Engineer: The target is tetratricopeptide repeat protein 33 isoform X2, from Pentapetalae.

Target sequence: MKMTWKKNAGDSKNKTRKRPISFNPNLPFEDLNSSSDTNTTAAKMKEGESRGNDDVSKKGTTSSDEEDEKRRNLAQDFEAQGNRLAEEAKYREALGKWESAITLMPERAILHEQKAQVLLELGEAWNALKAATRATELEPRWAEAWVTLGRAQLNYGEPDCAIESFDKALALKVFNLSLL

Starting minibinder: DDDDRDDRRDEEIEEALEDFVEDHDDAIKRALKIVEAIMAMDASSGDDDDDDDDHGGRHPVKPGSSSVQRDMERAEERAERRAERARRRAERAQ

This is the structural model for those sequences.
Amino acid sequence: MKMTWKKNAGDSKNKTRKRPISFNPNLPFEDLNSSSDTNTTAAKMKEGESRGNDDVSKKGTTSSDEEDEKRRNLAQDFEAQGNRLAEEAKYREALGKWESAITLMPERAILHEQKAQVLLELGEAWNALKAATRATELEPRWAEAWVTLGRAQLNYGEPDCAIESFDKALALKVFNLSLL
Amino acid sequence: DDDDRDDRRDEEIEEALEDFVEDHDDAIKRALKIVEAIMAMDASSGDDDDDDDDHGGRHPVKPGSSSVQRDMERAEERAERRAERARRRAERAQ
């Protein structure tokens, strides 16, 4: 139906090597962080503040394991505070608490997904798109993250991308049902 | 002669912008059908919001029918604004 209009006509003349990133939020990487890649190993070298070697020699519940558990517990407290604020429709305050939780646990996808949903309620489609994209990167088999990404794409004015995200979410839900 | 050509060009531009809006409307409607199917699956499973052990249970914000309707309205408004900006660009290129 619309595929014939979306056919790849005439792309060969324009140096198709241009980065077509402007429209594919499912693959938003490599536009900003590529320069920081060159220094990632060096960033770890700011160890002048610690003697991590001493801690490495110990097994079991080391100081780093205890710090990780404390960090997770604190992040959970911030997450719970954000959740309560969102239930009370205090969206800006909820975002603040979830940002504190994200600082402590940046790879917890639920924080990014909930942040995206609140940003959609506030009408901030671009910020919601960034947060929902992060959630799908962190948990690509989590159907609700793809729904939230599709909603953000729809609000941003990218309904074809939204269809792809919703199709992914639907496929994940159908697949999970088939496993039962 | 030149007036006829300008009128024909204006009609072609308007038709292209209308086709753009119609294509986006079709995509929005398909996106909404998929979302409605997903929400129906969630509802038929019974309140599955409570059985989410791997994500800590309740999500404090979840989409309802009013949120999805707002998503549609915003998507349509953006498509119309994009068509209007394209129209203005075409007028400046004349």

Analyst: Every structure and every effect on binding here comes from computation rather than experiment.

Engineer: The first round is R30F, in the binder's first helix, where the arginine rests against target I163. What happens?

Analyst: The swap is predicted to be very harmful, and it is dropped. No reliable pose emerges. Phenylalanine might seem to suit an isoleucine neighbor, but the site may need arginine's flexibility or charge.

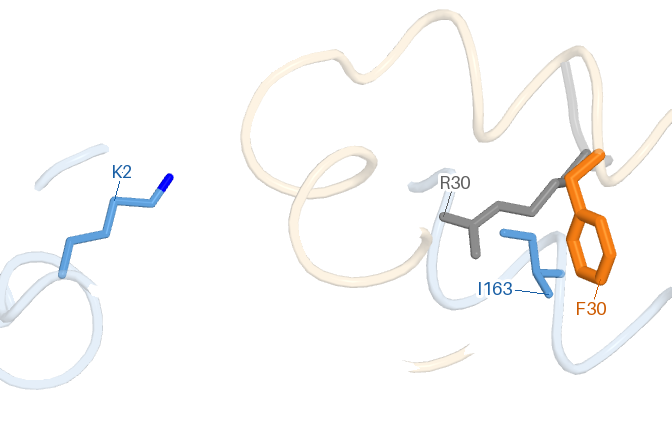
Binder R30F near target K2 and I163, with the old side chain gray, the new one orange and target residues blue. Throughout, dashed lines are the polar contacts of just the one model drawn; the text follows the consensus of the predictions, so the two can differ.

Engineer: What about R78I, in the second helix? The arginine hydrogen-bonds to the backbone of target N155 and touches Y156 and G157.

Analyst: It is predicted to be harmless, with no gain, so the arginine stays. The pose moves, and isoleucine keeps the packing without the hydrogen bond, suggesting that bond is dispensable.

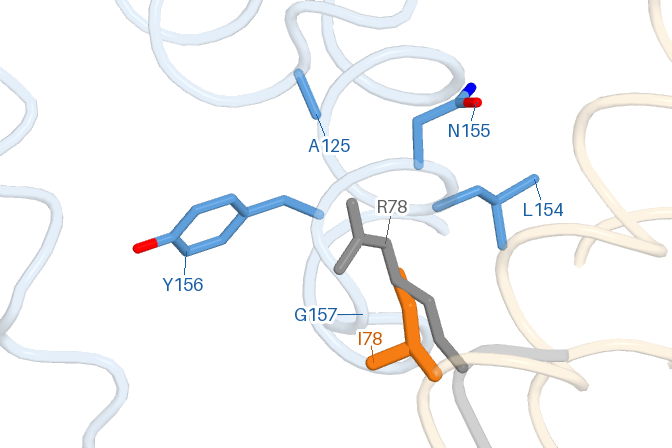
Binder R78I beside target N155, Y156 and G157.

Engineer: And I34R/R78Y? In the first helix, I34 lies against target F166 and L170.

Analyst: The pair is predicted to strengthen binding and becomes the working design. Binder R34 keeps those contacts, adds target I163 and forms a salt bridge with D167, while binder Y78 lies on target Y156 and G157. The binder repositions, its R30 pairing with target D160 as its loop loses some contacts. Arginine's hydrocarbon stem and charged tip plausibly suit a greasy patch bordered by an acid, though neither swap is tested alone.

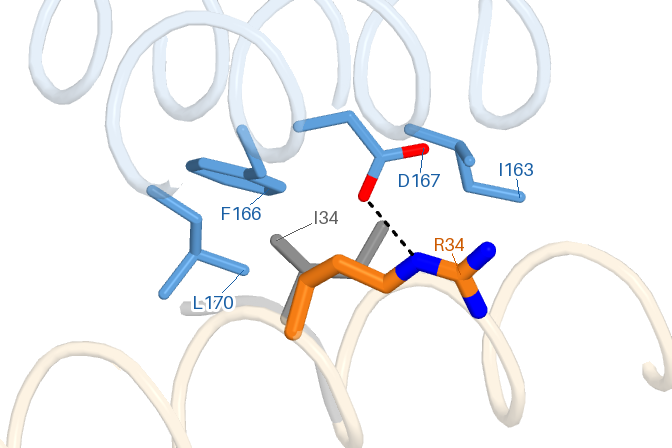
Binder I34R with target I163, F166, D167 and L170.

Engineer: How does S45M/H59Y fare? Binder S45, in the first helix, grazes target L177, and H59, in the loop, grazes Q114.

Analyst: Binding is predicted to stay about the same, so neither is kept. In a shifted pose, the methionine meets target L177 and the tyrosine meets N83, apparently for no net benefit.

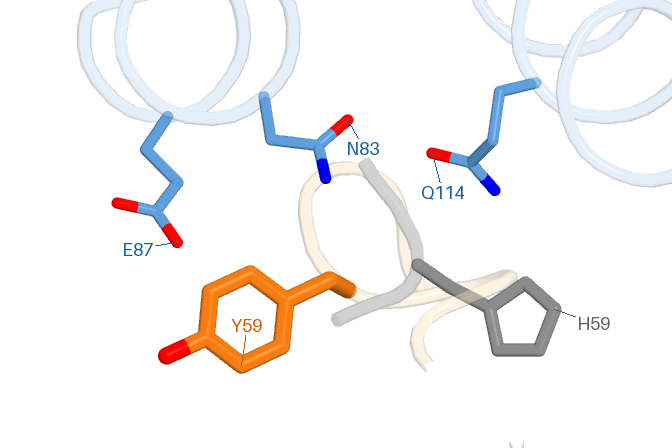
Binder H59Y near target N83, E87 and Q114.

Engineer: Next is S67E/A75I, in the second helix. The serine only brushes target E121 and R151, and the alanine brushes L154.

Analyst: This round is predicted to weaken binding and is set aside. The isoleucine packs against target L154, but the glutamate sits near the like-charged E121. The pose changes, and binder D71, R74 and Y78 lose contacts with target N155 and Y156. Repulsion, added bulk or both could be responsible.

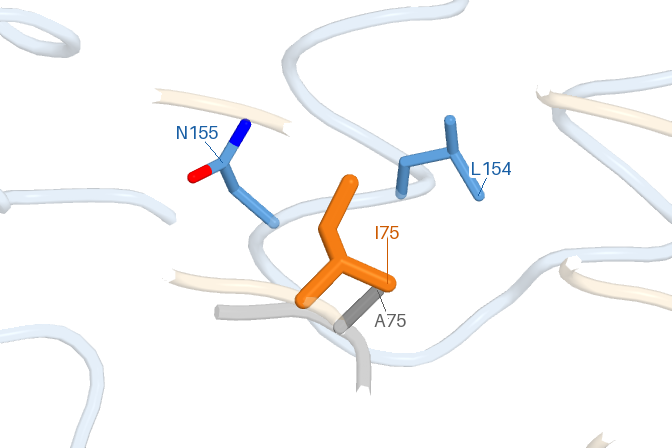
Binder A75I near target L154 and N155, with the old binder laid onto the new pose.

Engineer: What does D53N do? That loop aspartate has no lasting contact with the target.

Analyst: The predicted effect is neutral, and the working design stands. The asparagine finds no partner either, although the pose adjusts and binder H55 reaches target E139 and W142.

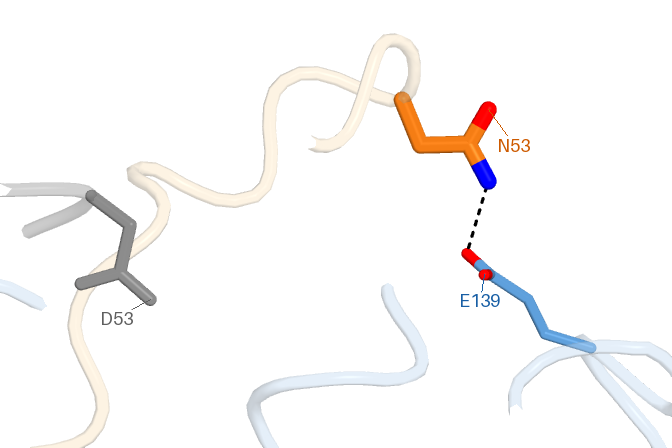
Binder D53N and target E139, with the old binder laid onto the new pose.

Engineer: And I38D? This first-helix isoleucine sits against target V147, F166, L170 and K173.

Analyst: It is predicted to weaken binding severely and is discarded. The complex no longer has a dependable pose. Aspartate probably removes central hydrophobic packing and puts a charge among nonpolar groups, which the nearby lysine seemingly cannot offset.

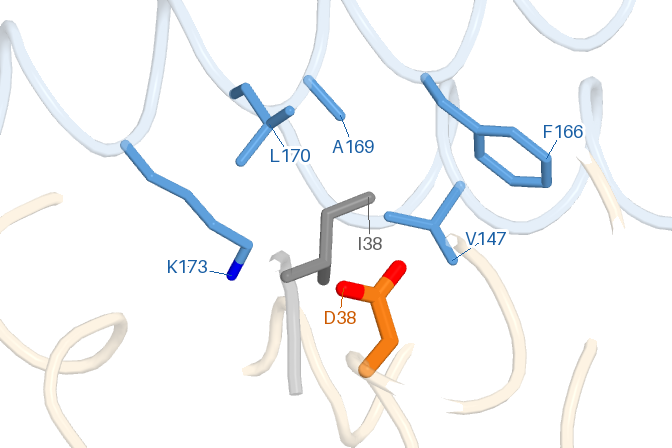
Binder I38D among target V147, F166, L170 and K173, with the variant laid onto the earlier pose.

Engineer: What about R34N? The arginine spans target I163, F166 and L170 and pairs with D167.

Analyst: R34 stays, because the swap is predicted to be very harmful. No convincing pose remains. Isoleucine and arginine both offer hydrocarbon surface to this patch, whereas short, polar asparagine likely covers it poorly and cannot make the salt bridge.

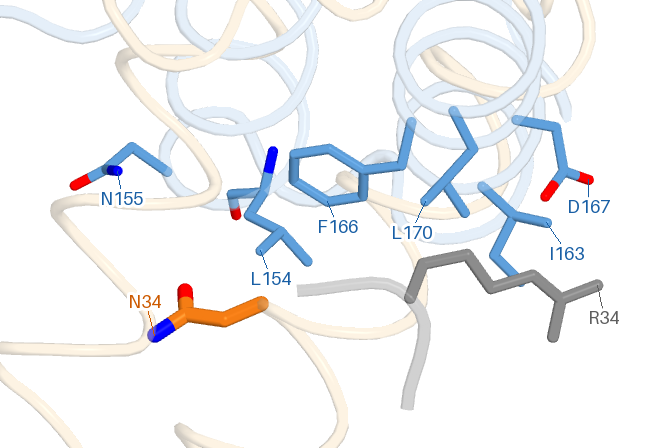
Binder R34N near target I163, F166, D167 and L170, with the variant laid onto the earlier pose.

Engineer: Then comes A16R/S67I. Binder A16, in the first helix, has no steady partner, and S67 skims target E121 and R151.

Analyst: Together they are predicted to be harmless but no better, and both are left out. The pose moves, yet the arginine stays unengaged and the isoleucine only skims target R151, so there is little new interface.

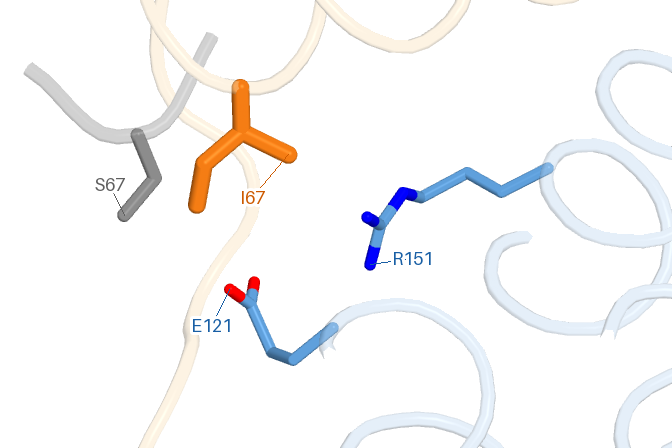
Binder S67I near target E121 and R151.

Engineer: How about A27L, where the first helix touches target P159?

Analyst: Leucine is predicted to be helpful and joins the working design. It covers target P159, D160 and I163. As the pose shifts, binder L17 and F20 gain packing on target F29, and F20 on I21 too, while binder R30 loses its salt bridge to target D160. The larger side chain probably fills space that alanine leaves open.

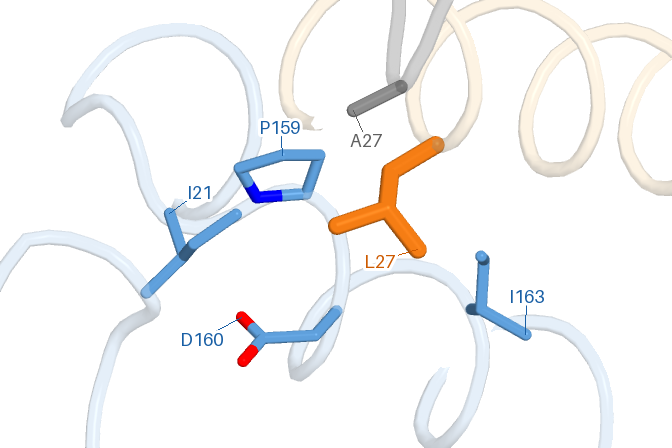
Binder A27L with target I21, P159, D160 and I163.

Engineer: And E14N, at a first-helix position with no regular target contact?

Analyst: Predicted binding is essentially unchanged, so it is not adopted. The asparagine just brushes target W5. Binder M41 and P60 gain contacts with target L177 and N83, to no evident advantage.

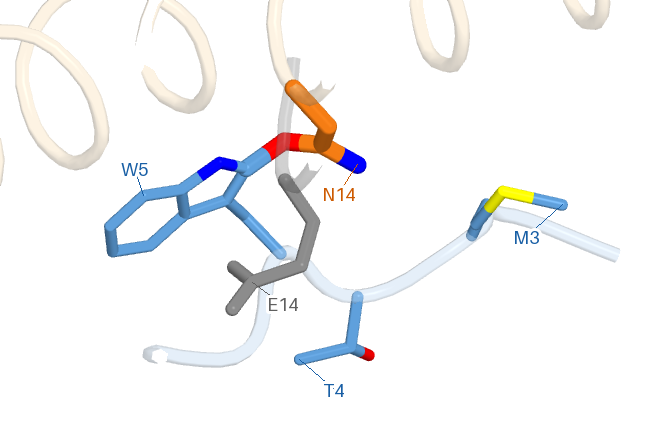
Binder E14N near target M3, T4 and W5.

Engineer: What happens with P63W? This loop proline rests on target V147.

Analyst: The swap is predicted to strengthen binding and is carried forward. Tryptophan packs against target V147 and R151 and hydrogen-bonds to E144, while its backbone bonds to Q117. Binder M41, H59 and P60 also gain packing. The broad ring and its NH likely suit this mixed surface, and replacing proline frees a backbone NH as well.

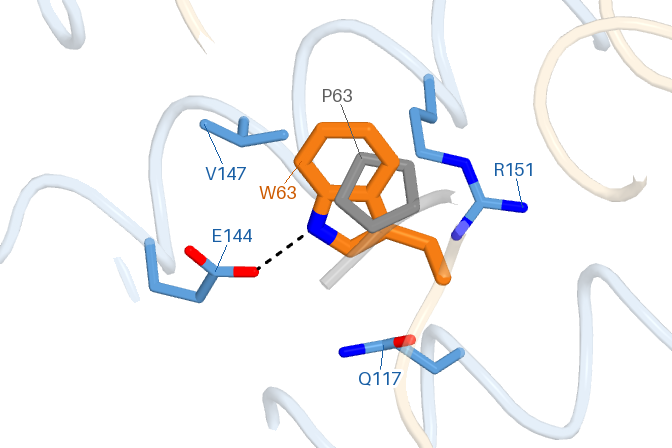
Binder P63W with target Q117, E144, V147 and R151.

Engineer: What of D10I/D25E? Neither first-helix aspartate holds on to the target.

Analyst: The pair is predicted to make no real difference and is not retained. Both new side chains remain free of steady contacts, and binder A16 slips off target L27 at no apparent cost.

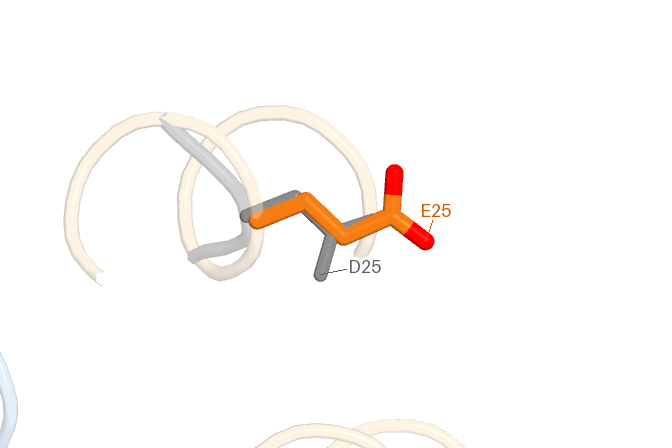
Binder D25E, with no target residue close enough to draw.

Engineer: And H59P, where the loop histidine now leans on target I110?

Analyst: That is predicted to be harmless, without improving on the working design. Proline touches target I110 and Q114, and binder V61 gains packing on target Q114, but binder M41 leaves target L177. With tyrosine tolerated earlier, this position seems permissive.

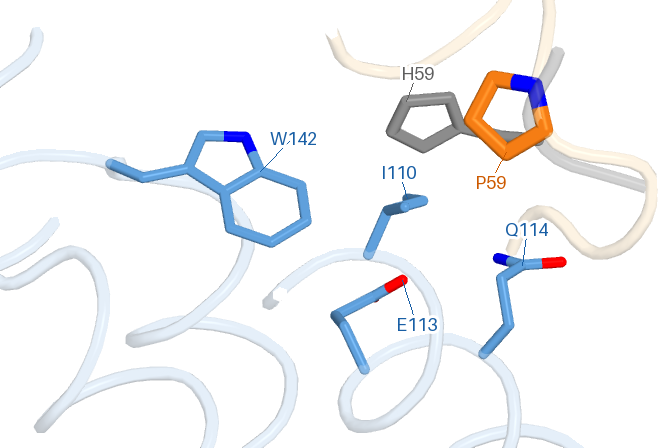
Binder H59P near target I110, E113, Q114 and W142.

Engineer: What about R87L? This second-helix arginine has no stable target partner.

Analyst: Binding is predicted to hold level, so the arginine remains. Leucine grazes target W5, and binder L17, E18 and V21 gather against that tryptophan. The contacts don't explain why this brings no gain.

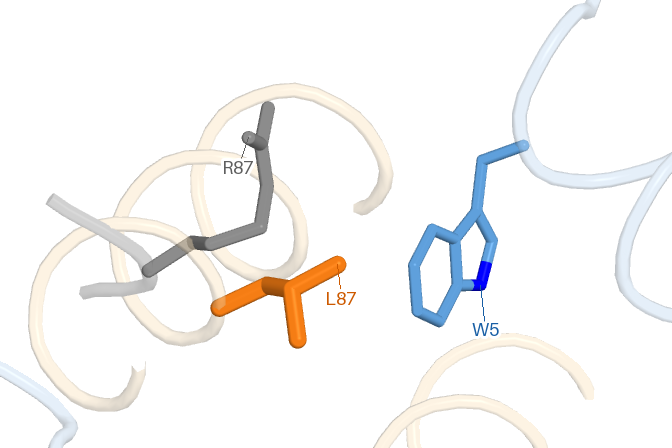
Binder R87L near target W5.

Engineer: How does V61P do? The loop valine packs against target Q117, and its backbone hydrogen-bonds to Q114 and Q117.

Analyst: It is predicted to be harmful, and valine is kept. Proline makes only glancing contact with target Y91 and Q117, and both hydrogen bonds disappear. The pose shifts, with binder H55 and H59 losing their holds on target E139 and I110. Proline lacks a backbone NH and restricts the chain, which probably unsettles the loop.

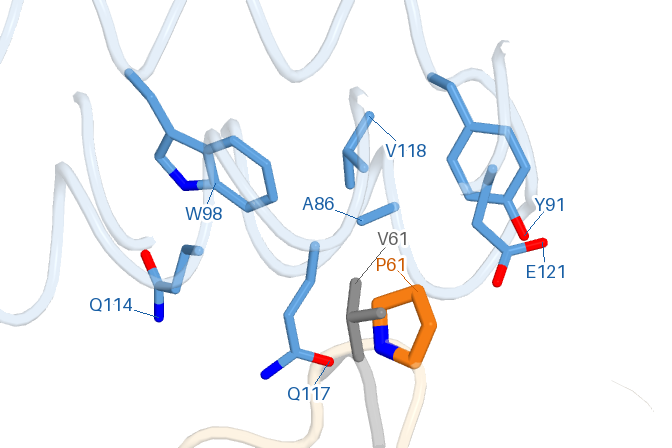
Binder V61P near target Y91, Q114 and Q117.

Engineer: And D25E/E77R, one in each helix? Neither residue has a steady target contact.

Analyst: The predicted effect is negligible, so the working design is unchanged. Neither replacement engages the target. Binder R74 trades a hydrogen bond to target N155 for one to the E121 backbone, and binder Y78 picks up target Y156.

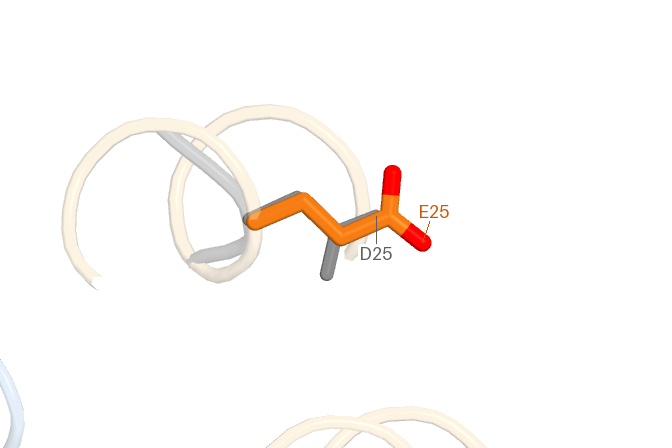
Binder D25E, with no target residue near enough to show.

Engineer: Which design comes out best?

Analyst: The one carrying A27L/I34R/P63W/R78Y. It has a confidently modelled interface and is predicted to bind much more strongly than the start.

Its sequence: DDDDRDDRRDEEIEEALEDFVEDHDDLIKRALKRVEAIMAMDASSGDDDDDDDDHGGRHPVKWGSSSVQRDMERAEEYAERRAERARRRAERAQ

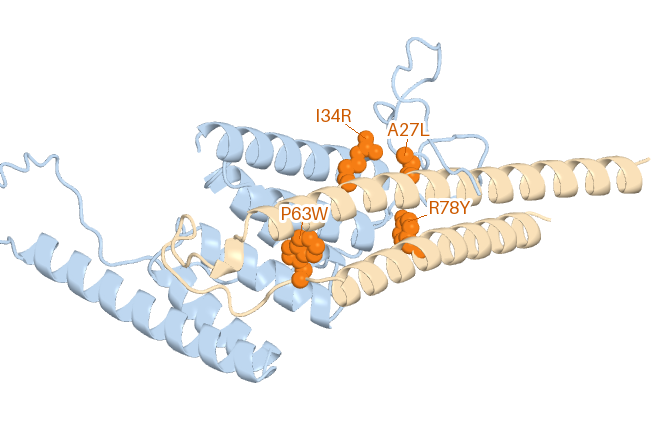
The whole final complex, with the target pale blue, the binder pale orange and the side chains that differ from the start as orange spheres.

Engineer: So what does this target want from a binder?

Analyst: The predictions favor a first helix that covers the target's hydrophobic strip from P159 to L177. That means leucine at binder position 27, a hydrophobe such as isoleucine at 38, and hydrocarbon surface at 34, where arginine can also pair with target D167. Arginine is strongly preferred to phenylalanine at binder position 30.

In the loop, they favor a residue at 61 whose backbone can bond to target Q114 and Q117, and tryptophan at 63 for both packing and hydrogen bonding. The second helix supplies polar contacts, from binder R70, D71 and R74 to target E121, R151 and N155, though these residues are never swapped. Binder positions 59 and 78 appear tolerant.

The predictions argue against short polar or acidic side chains at binder 34 and 38, proline at 61, and glutamate at 67 combined with isoleucine at 75. Swaps at positions with no steady target contact leave predicted binding much as it is.